The target is a PqqD family protein from a Verrucomicrobiota bacterium.

Target sequence: MTMDSIVVAGNDQVTTDLDGETIGLQMANGIYFNLNPVGTSVWKLIQEPRKVRRIYEELINEYTVQPEVCERDLLALLQQLAEAQLVIVES

Starting nanobody, numbered sequentially along the chain: QVQLQESGGGSVQAGGSLTLSCAASGYTSSIAIMGWFRQAPGKENEGVAAIILRSGSTTYADSVKGRFTISRDNAKDTVYLRMNSLKPEDTAIYYCASWQYTPGPLSGPKYWGQGTQVTVSS

Predicted starting complex, target first:
Amino acid sequence: MTMDSIVVAGNDQVTTDLDGETIGLQMANGIYFNLNPVGTSVWKLIQEPRKVRRIYEELINEYTVQPEVCERDLLALLQQLAEAQLVIVES
Amino acid sequence: QVQLQESGGGSVQAGGSLTLSCAASGYTSSIAIMGWFRQAPGKENEGVAAIILRSGSTTYADSVKGRFTISRDNAKDTVYLRMNSLKPEDTAIYYCASWQYTPGPLSGPKYWGQGTQVTVSS
Repeated sequence: MTMDSIVVAGNDQVTTDLDGETIGLQMANGIYFNLNPVGTSVWKLIQEPRKVRRIYEELINEYTVQPEVCERDLLALLQQLAEAQLVIVES
Repeated sequence: QVQLQESGGGSVQAGGSLTLSCAASGYTSSIAIMGWFRQAPGKENEGVAAIILRSGSTTYADSVKGRFTISRDNAKDTVYLRMNSLKPEDTAIYYCASWQYTPGPLSGPKYWGQGTQVTVSS
């Protein structure tokens, strides 16, 4: 997973917004997931294919975070979601 | 701390219908999602349908879309699986399962019912 990767949410998740956070289920693997407000913003952006760098740019503009912390945490989140098959890495 | 009890299984001819119920008891406020899995002889557990209790949002396995409907009773901590147009390949033990709210980002089902047999004869 790199800043030049393209990512998109996988298929067959059901989700609900709860007070700015997201809960959901991927039925194919029985995995429940819970995303905090920043993770919810990421999840909404990847409902269509997105370059990670573009996601990063949106987060930096929307939240008060240090650039190196944002990049590290974004890549870690996307890697975790990809390992659980909730996110597809297209390139 | 949560108990799940299935009912409504039985035998039916192909093309028939059955409705399964799953009643939750105990600390039911901790339940985020309820759903159904099934296991046919010699096969792995297969997810069938699930519902997010707070929103009513549902998801289904491709093999049952259009035939099965999951619903909830807001007053009773109970979910239902209405199964229409049943096929012999739907024959399985059906298990109710629950997913609990957790602070961690990923988890599987925490509680399971004992299972109810559905048999569909041709």

All structures and binding changes described here are computational predictions rather than measurements.

The first variant changes serine 57 to alanine in CDR2 and glycine 104 to valine in CDR3, and it ranks higher. Position 57 still only grazes the target's Val14, Thr15 and Thr16, as position 104 does its Asn34. The binder's Thr102 gains packing on target Tyr32, while its Pro105 loses a backbone hydrogen bond to Asn34 and its Leu106 leaves Phe33. These mixed changes do not explain the gain, although replacing glycine may stiffen the loop. This variant becomes the parent.

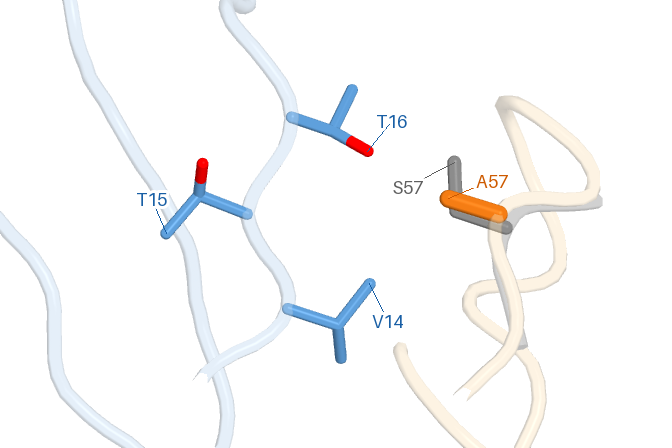
Serine 57 to alanine beside target Val14, Thr15 and Thr16, with the old side chain in gray, the new one in orange and target residues in blue. Here and below, any dashes link polar atoms that lie close in one sampled model; the text counts only contacts that most of the models share.

Combining alanine 50 to leucine in CDR2 with tyrosine 101 to glutamate in CDR3 gives a variant that is much less likely to bind, by the model. No reliable binding pose emerges. In the parent, Ala50 rests against the target's Met27, and Tyr101 brushes its Leu18, Ile23 and Tyr32. Leucine may crowd the methionine, or a charge may be unwelcome on that greasy patch. The parent is kept.

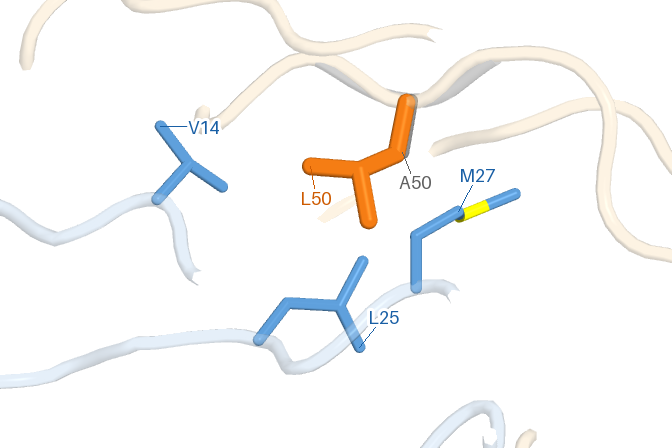
Alanine 50 to leucine, laid onto the parent's pose, with target Val14, Leu25 and Met27.

A variant with isoleucine 52 to leucine and threonine 59 to valine in CDR2, plus tyrosine 101 to phenylalanine, ranks lower. Both CDR2 positions keep their target partners: Val14, Thr15 and Thr16 for residue 52, and Val14 and Met27 for residue 59. Phe101 settles more closely on the target's Leu18 and Ile23, and the contacts lost in the first variant return. However, the binder's Thr102 gives up its backbone hydrogen bond to Asn34, which may outweigh the extra packing.

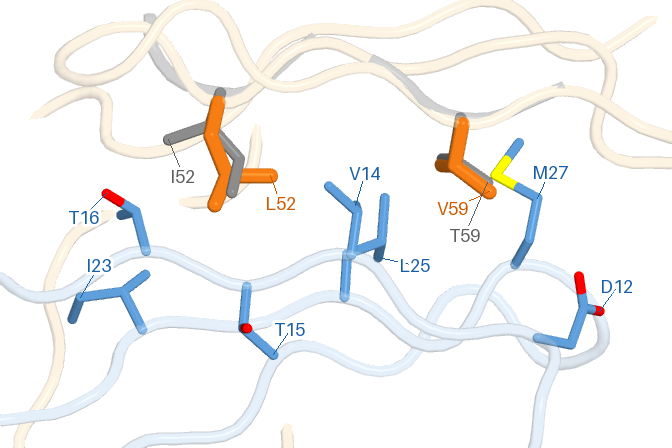
Isoleucine 52 to leucine and threonine 59 to valine, with target Val14, Thr15, Thr16 and Met27.

Changing tyrosine 101 to tryptophan, proline 103 to leucine and serine 107 to asparagine, all in CDR3, is expected to give a much weaker binder. The complex cannot be placed with confidence. The parent's Ser107 pairs backbone to backbone with target Tyr32, while its Tyr101 and Pro103 touch the target only lightly. Larger side chains at these positions could disturb the loop shape that this pairing needs.

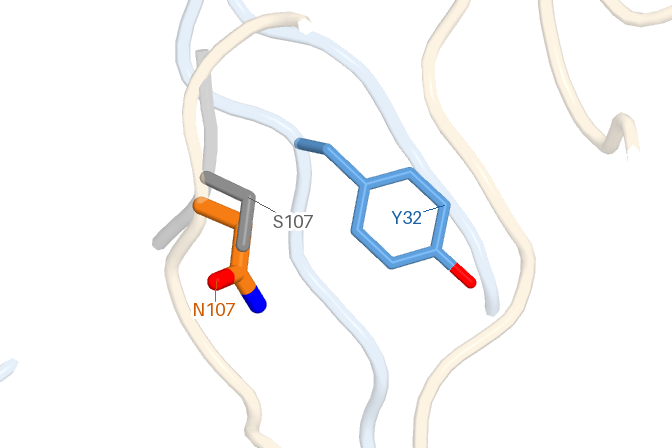
Serine 107 to asparagine beside target Tyr32.

With isoleucine 52 to methionine and tyrosine 101 to leucine, the variant ranks far below the parent. The longer methionine keeps the old contacts and reaches the target's Ile23 and Gly24, while Leu101 remains as peripheral as the tyrosine. The binder's Pro105 regains its bond to Asn34, but its Ser55 loses a hydrogen bond to target Thr16. Methionine may unsettle CDR2 against this strand, though the contacts hardly account for so large a fall.

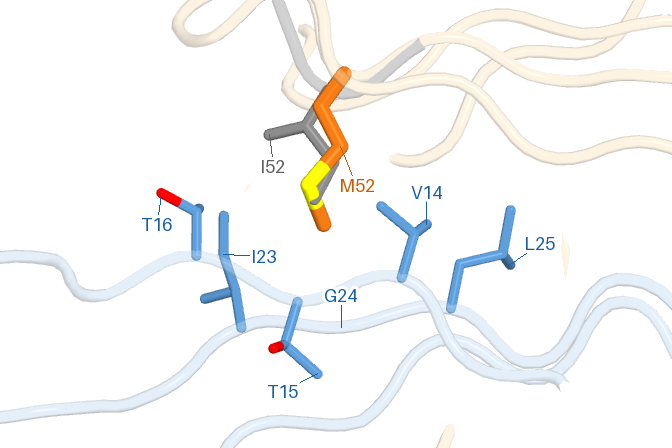
Isoleucine 52 to methionine among target Val14, Thr15, Thr16, Ile23 and Gly24.

Threonine 59 to serine, together with serine 107 to aspartate, also yields a much weaker predicted binder. Lacking threonine's methyl group, Ser59 holds the target's Val14 but loses Met27. Asp107 preserves the backbone bond to target Tyr32, so any cost there may come from bringing a charge close to the interface. The two effects cannot be separated.

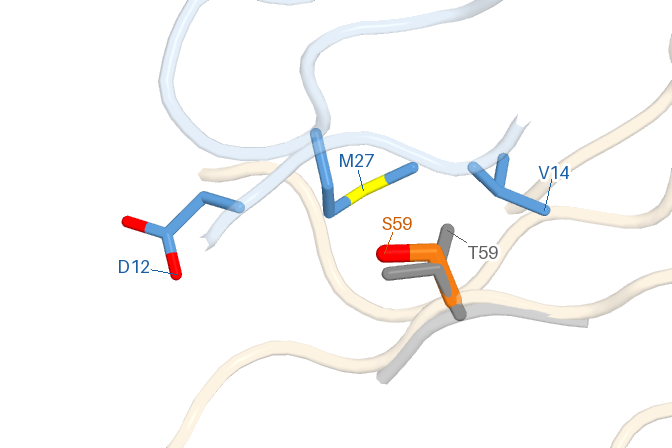
Threonine 59 to serine with target Asp12, Val14 and Met27.

The next variant carries serine 55 to asparagine in CDR2, proline 103 to histidine and serine 107 to phenylalanine, and it ranks much lower. Asn55 keeps its hold on target Thr16 and adds a hydrogen bond to the Thr15 backbone, and His103 bonds to target Asn34. Yet the pose shifts. Phe107 trades the backbone pairing with Tyr32 for packing on the target's Ile31, the binder's Leu106 leaves Ile31 and Ala84, and its Thr102 loses the bond to Asn34. The new side-chain contacts seem a poor substitute for the original seating of CDR3.

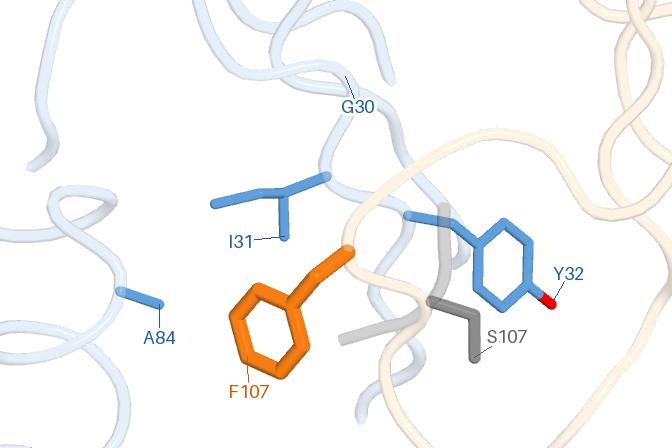
Serine 107 to phenylalanine with target Gly30, Ile31, Tyr32 and Ala84.

Alanine 32 to methionine in CDR1, serine 55 to aspartate and threonine 59 to serine together make binding less likely, by the model. The binder's Ala32 lay lightly against target Ile23 and Tyr32, whereas methionine finds no stable partner. Asp55 still hydrogen-bonds to target Thr16 but no longer packs on it, and the neighboring Arg54 leaves target Leu18. A looser CDR2 may be responsible, despite added contacts elsewhere with the target's Gly30, Tyr32 and Phe33. Here Ser59 retains Met27, so serine does not always break that contact.

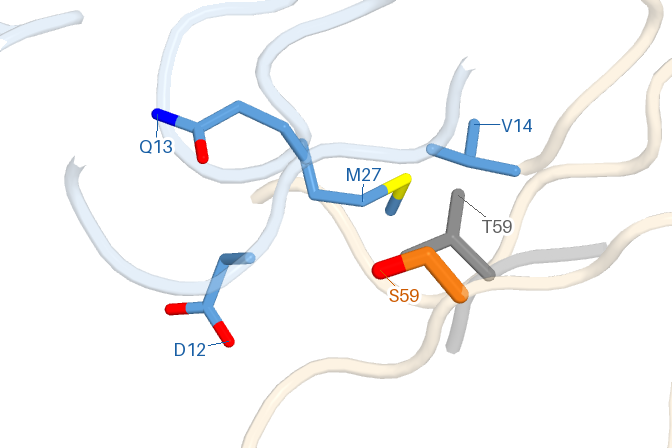
Threonine 59 to serine with target Asp12, Gln13, Val14 and Met27.

The ranking also drops with serine 55 to alanine and threonine 58 to arginine in CDR2, plus serine 107 to isoleucine. Alanine still packs on the target's Thr16 but has no hydroxyl to bond with it. Arg58 only skims target Val14, as threonine did, and Ile107 maintains the backbone pairing with Tyr32. The missing hydrogen bond is the most visible cost, though it is not tested alone.

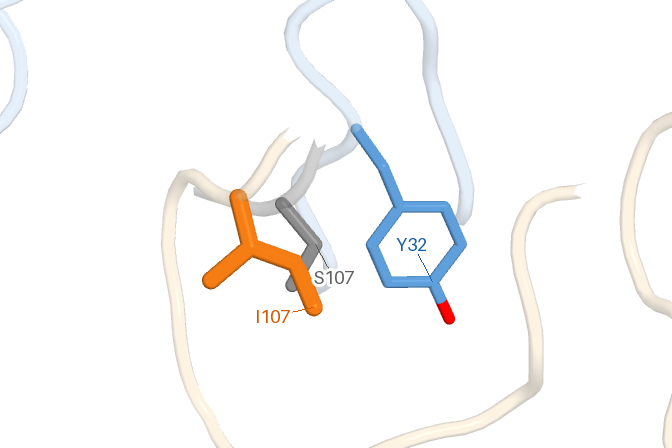
Serine 107 to isoleucine beside target Tyr32.

A weaker binder is expected from threonine 58 to serine with valine 104 to isoleucine and leucine 106 to valine in CDR3. Positions 58 and 104 stay marginal. The parent's Leu106 bridges the target's Ile31, on a strand, and Ala84, on a helix, while the shorter valine reaches only Ala84. Underfilling this hydrophobic site plausibly costs more than the return of Pro105's bond to target Asn34 provides.

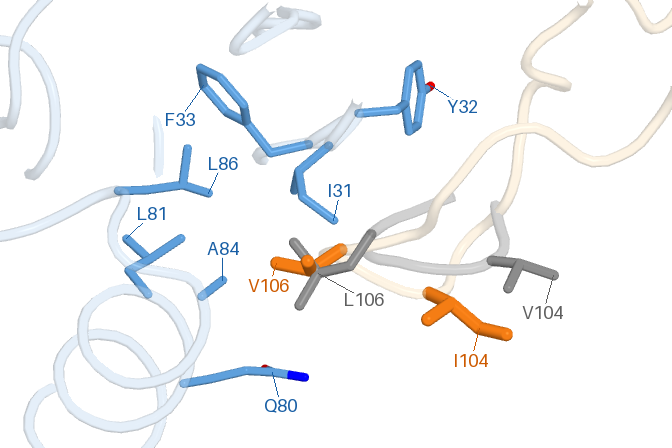
Leucine 106 to valine and valine 104 to isoleucine, with target Ile31, Phe33, Gln80 and Ala84.

Introducing isoleucine 52 to valine, serine 55 to glutamate and tyrosine 101 to methionine lowers the ranking sharply. No dependable pose is found. Valine could leave a gap against the target's Val14 to Thr16 strand, and glutamate may be too long to replace serine's bond to Thr16, besides bringing a charge near target Asp17. The part played by Met101 is unclear.

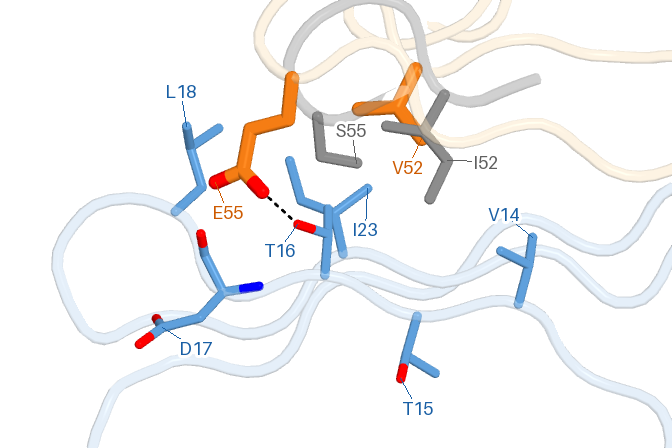
Isoleucine 52 to valine and serine 55 to glutamate along target Val14 to Leu18.

Arginine 54 to alanine in CDR2, with proline 103 to serine and proline 105 to valine in CDR3, is expected to make a stronger binder. Ala54 still packs on target Leu18, so arginine's long, charged side chain appears dispensable, and Ser103 only grazes Asn34, as proline did. Val105 packs on the target's helical Gln80, which proline merely brushed, and bonds backbone to backbone with Asn34. The binder's Ile52 also gains Ile23, and its Leu106 regains Phe33. Removing the prolines may let CDR3 settle against both strand and helix, but no single substitution can take the credit. This variant becomes the new parent.

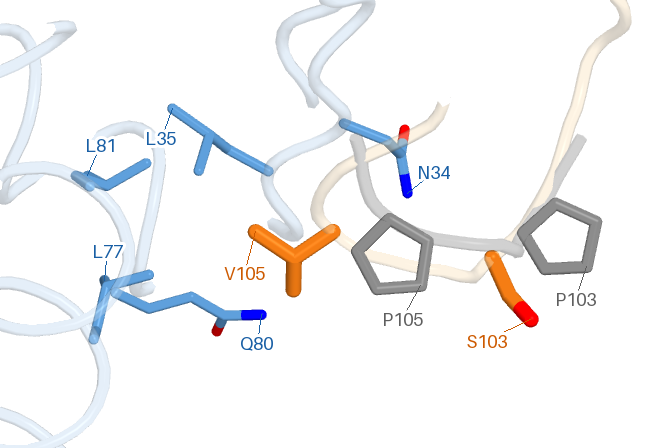
Proline 105 to valine and proline 103 to serine, with target Asn34, Leu77 and Gln80.

Threonine 102 to tryptophan and leucine 106 to tyrosine, both in CDR3, leave the nanobody far less likely to bind, by the model. It has no convincing pose. In the parent, Thr102 packs on target Tyr32 and bonds through its backbone to Asn34, while Leu106 nestles among the target's Ile31, Phe33, Gln80 and Ala84. Large aromatic rings may not fit these close quarters.

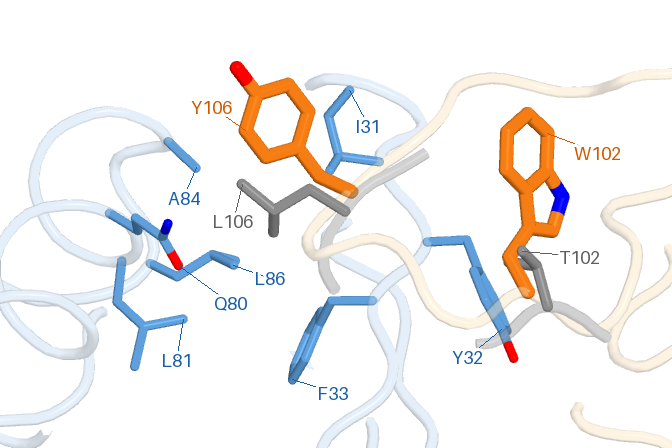
Leucine 106 to tyrosine and threonine 102 to tryptophan, with target Ile31, Tyr32, Phe33, Gln80 and Ala84.

A variant with isoleucine 33 to valine in CDR1, alanine 50 to leucine and isoleucine 52 to threonine ranks far lower. Its placement is again uncertain. The parent's Ile33 covers target Leu25 and Tyr32, and shrinking both isoleucines would remove nonpolar surface from the interface. Both variants containing Leu50 lack a reliable pose, which suggests, without proving, that space beside target Met27 is limited.

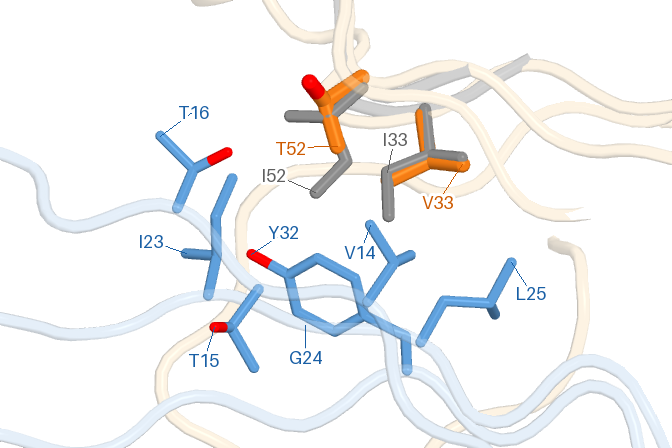
Isoleucine 52 to threonine and isoleucine 33 to valine, laid onto the parent's pose, with target Val14, Thr16, Ile23, Leu25 and Tyr32.

Predicted binding is much weaker with threonine 59 to valine, tryptophan 99 to leucine in CDR3 and serine 107 to tyrosine. No trustworthy complex results. The parent's Trp99 lies across the target's Leu25, Gly30 and Tyr32 and hydrogen-bonds to the Gly30 backbone. Leucine offers neither the broad ring nor its hydrogen-bond donor, and Tyr107 may additionally disturb the pairing with Tyr32.

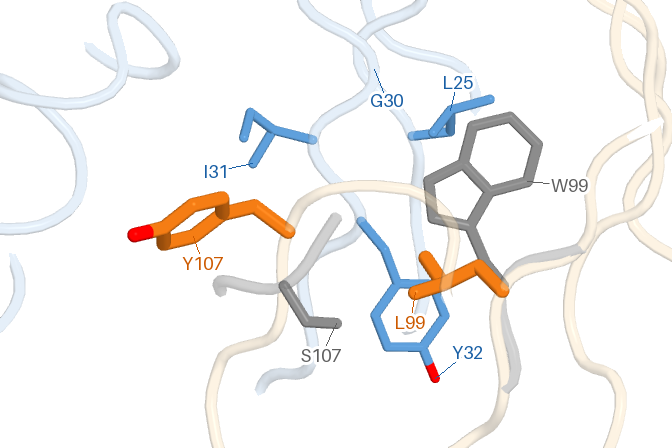
Tryptophan 99 to leucine and serine 107 to tyrosine, laid onto the parent's pose, with target Leu25, Gly30, Ile31 and Tyr32.

Isoleucine 52 to phenylalanine, threonine 58 to arginine and tryptophan 99 to arginine produce a variant that ranks far lower. It too lacks a settled pose. Phenylalanine may overfill the space between the target's Val14 to Thr16 strand and Ile23, while Arg99 would put a charge against target Leu25 and Tyr32. An earlier variant with Arg58 kept its pose, making the other substitutions likelier causes.

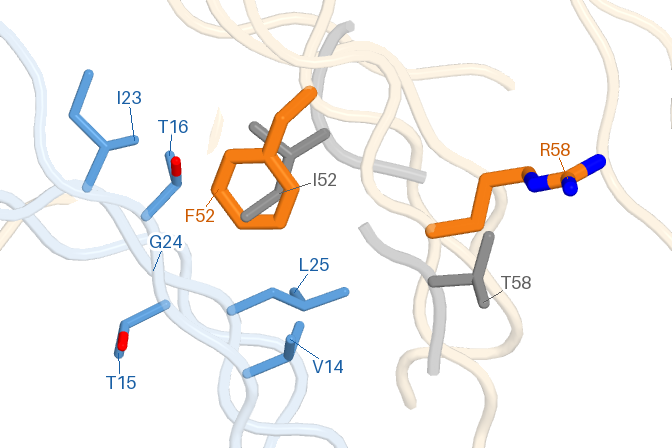
Isoleucine 52 to phenylalanine and threonine 58 to arginine, with target Val14, Thr15, Thr16 and Ile23.

The best design is the last parent, which carries arginine 54 to alanine, serine 57 to alanine, proline 103 to serine, glycine 104 to valine and proline 105 to valine. It ranks far above the starting nanobody, although its predicted interface is only moderately confident.

Final sequence: QVQLQESGGGSVQAGGSLTLSCAASGYTSSIAIMGWFRQAPGKENEGVAAIILASGATTYADSVKGRFTISRDNAKDTVYLRMNSLKPEDTAIYYCASWQYTSVVLSGPKYWGQGTQVTVSS

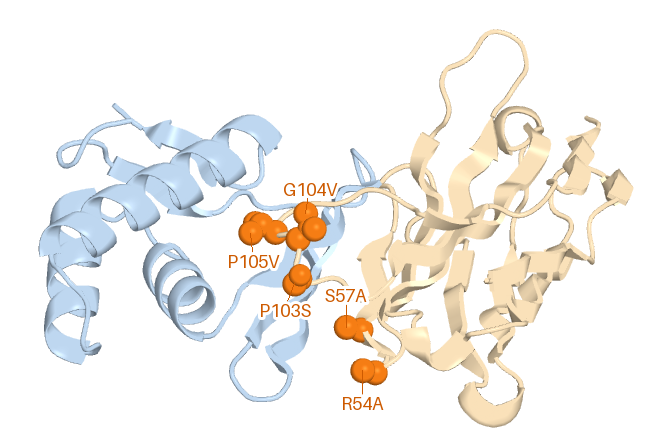
The final complex, with the target in pale blue, the binder in pale orange and side chains that differ from the start as orange spheres.

On this target, the predictions favor a binder that covers the hydrophobic strands while pairing its CDR3 backbone with the target's Tyr32 and Asn34, through binder residues 102, 105 and 107. They favor tryptophan at 99 and isoleucine at 33 over target Leu25 and Tyr32, and a medium-sized aliphatic side chain, leucine, at 106 between target Ile31, Phe33 and the helix. The binder's Ala50, Phe37 and Thr59 meet target Met27, its Ile52 lies along Val14 to Thr16, and its small Ser55 hydrogen-bonds to Thr16. Serine at 103 and valines at 104 and 105 belong to the best-ranked form of CDR3. The changes to avoid appear to be bulk at 50, 102 or 107, resizing at 52 or 106, loss of the ring at 99, and charge against the nonpolar surface. Because substitutions were always made in groups, these preferences remain inferences.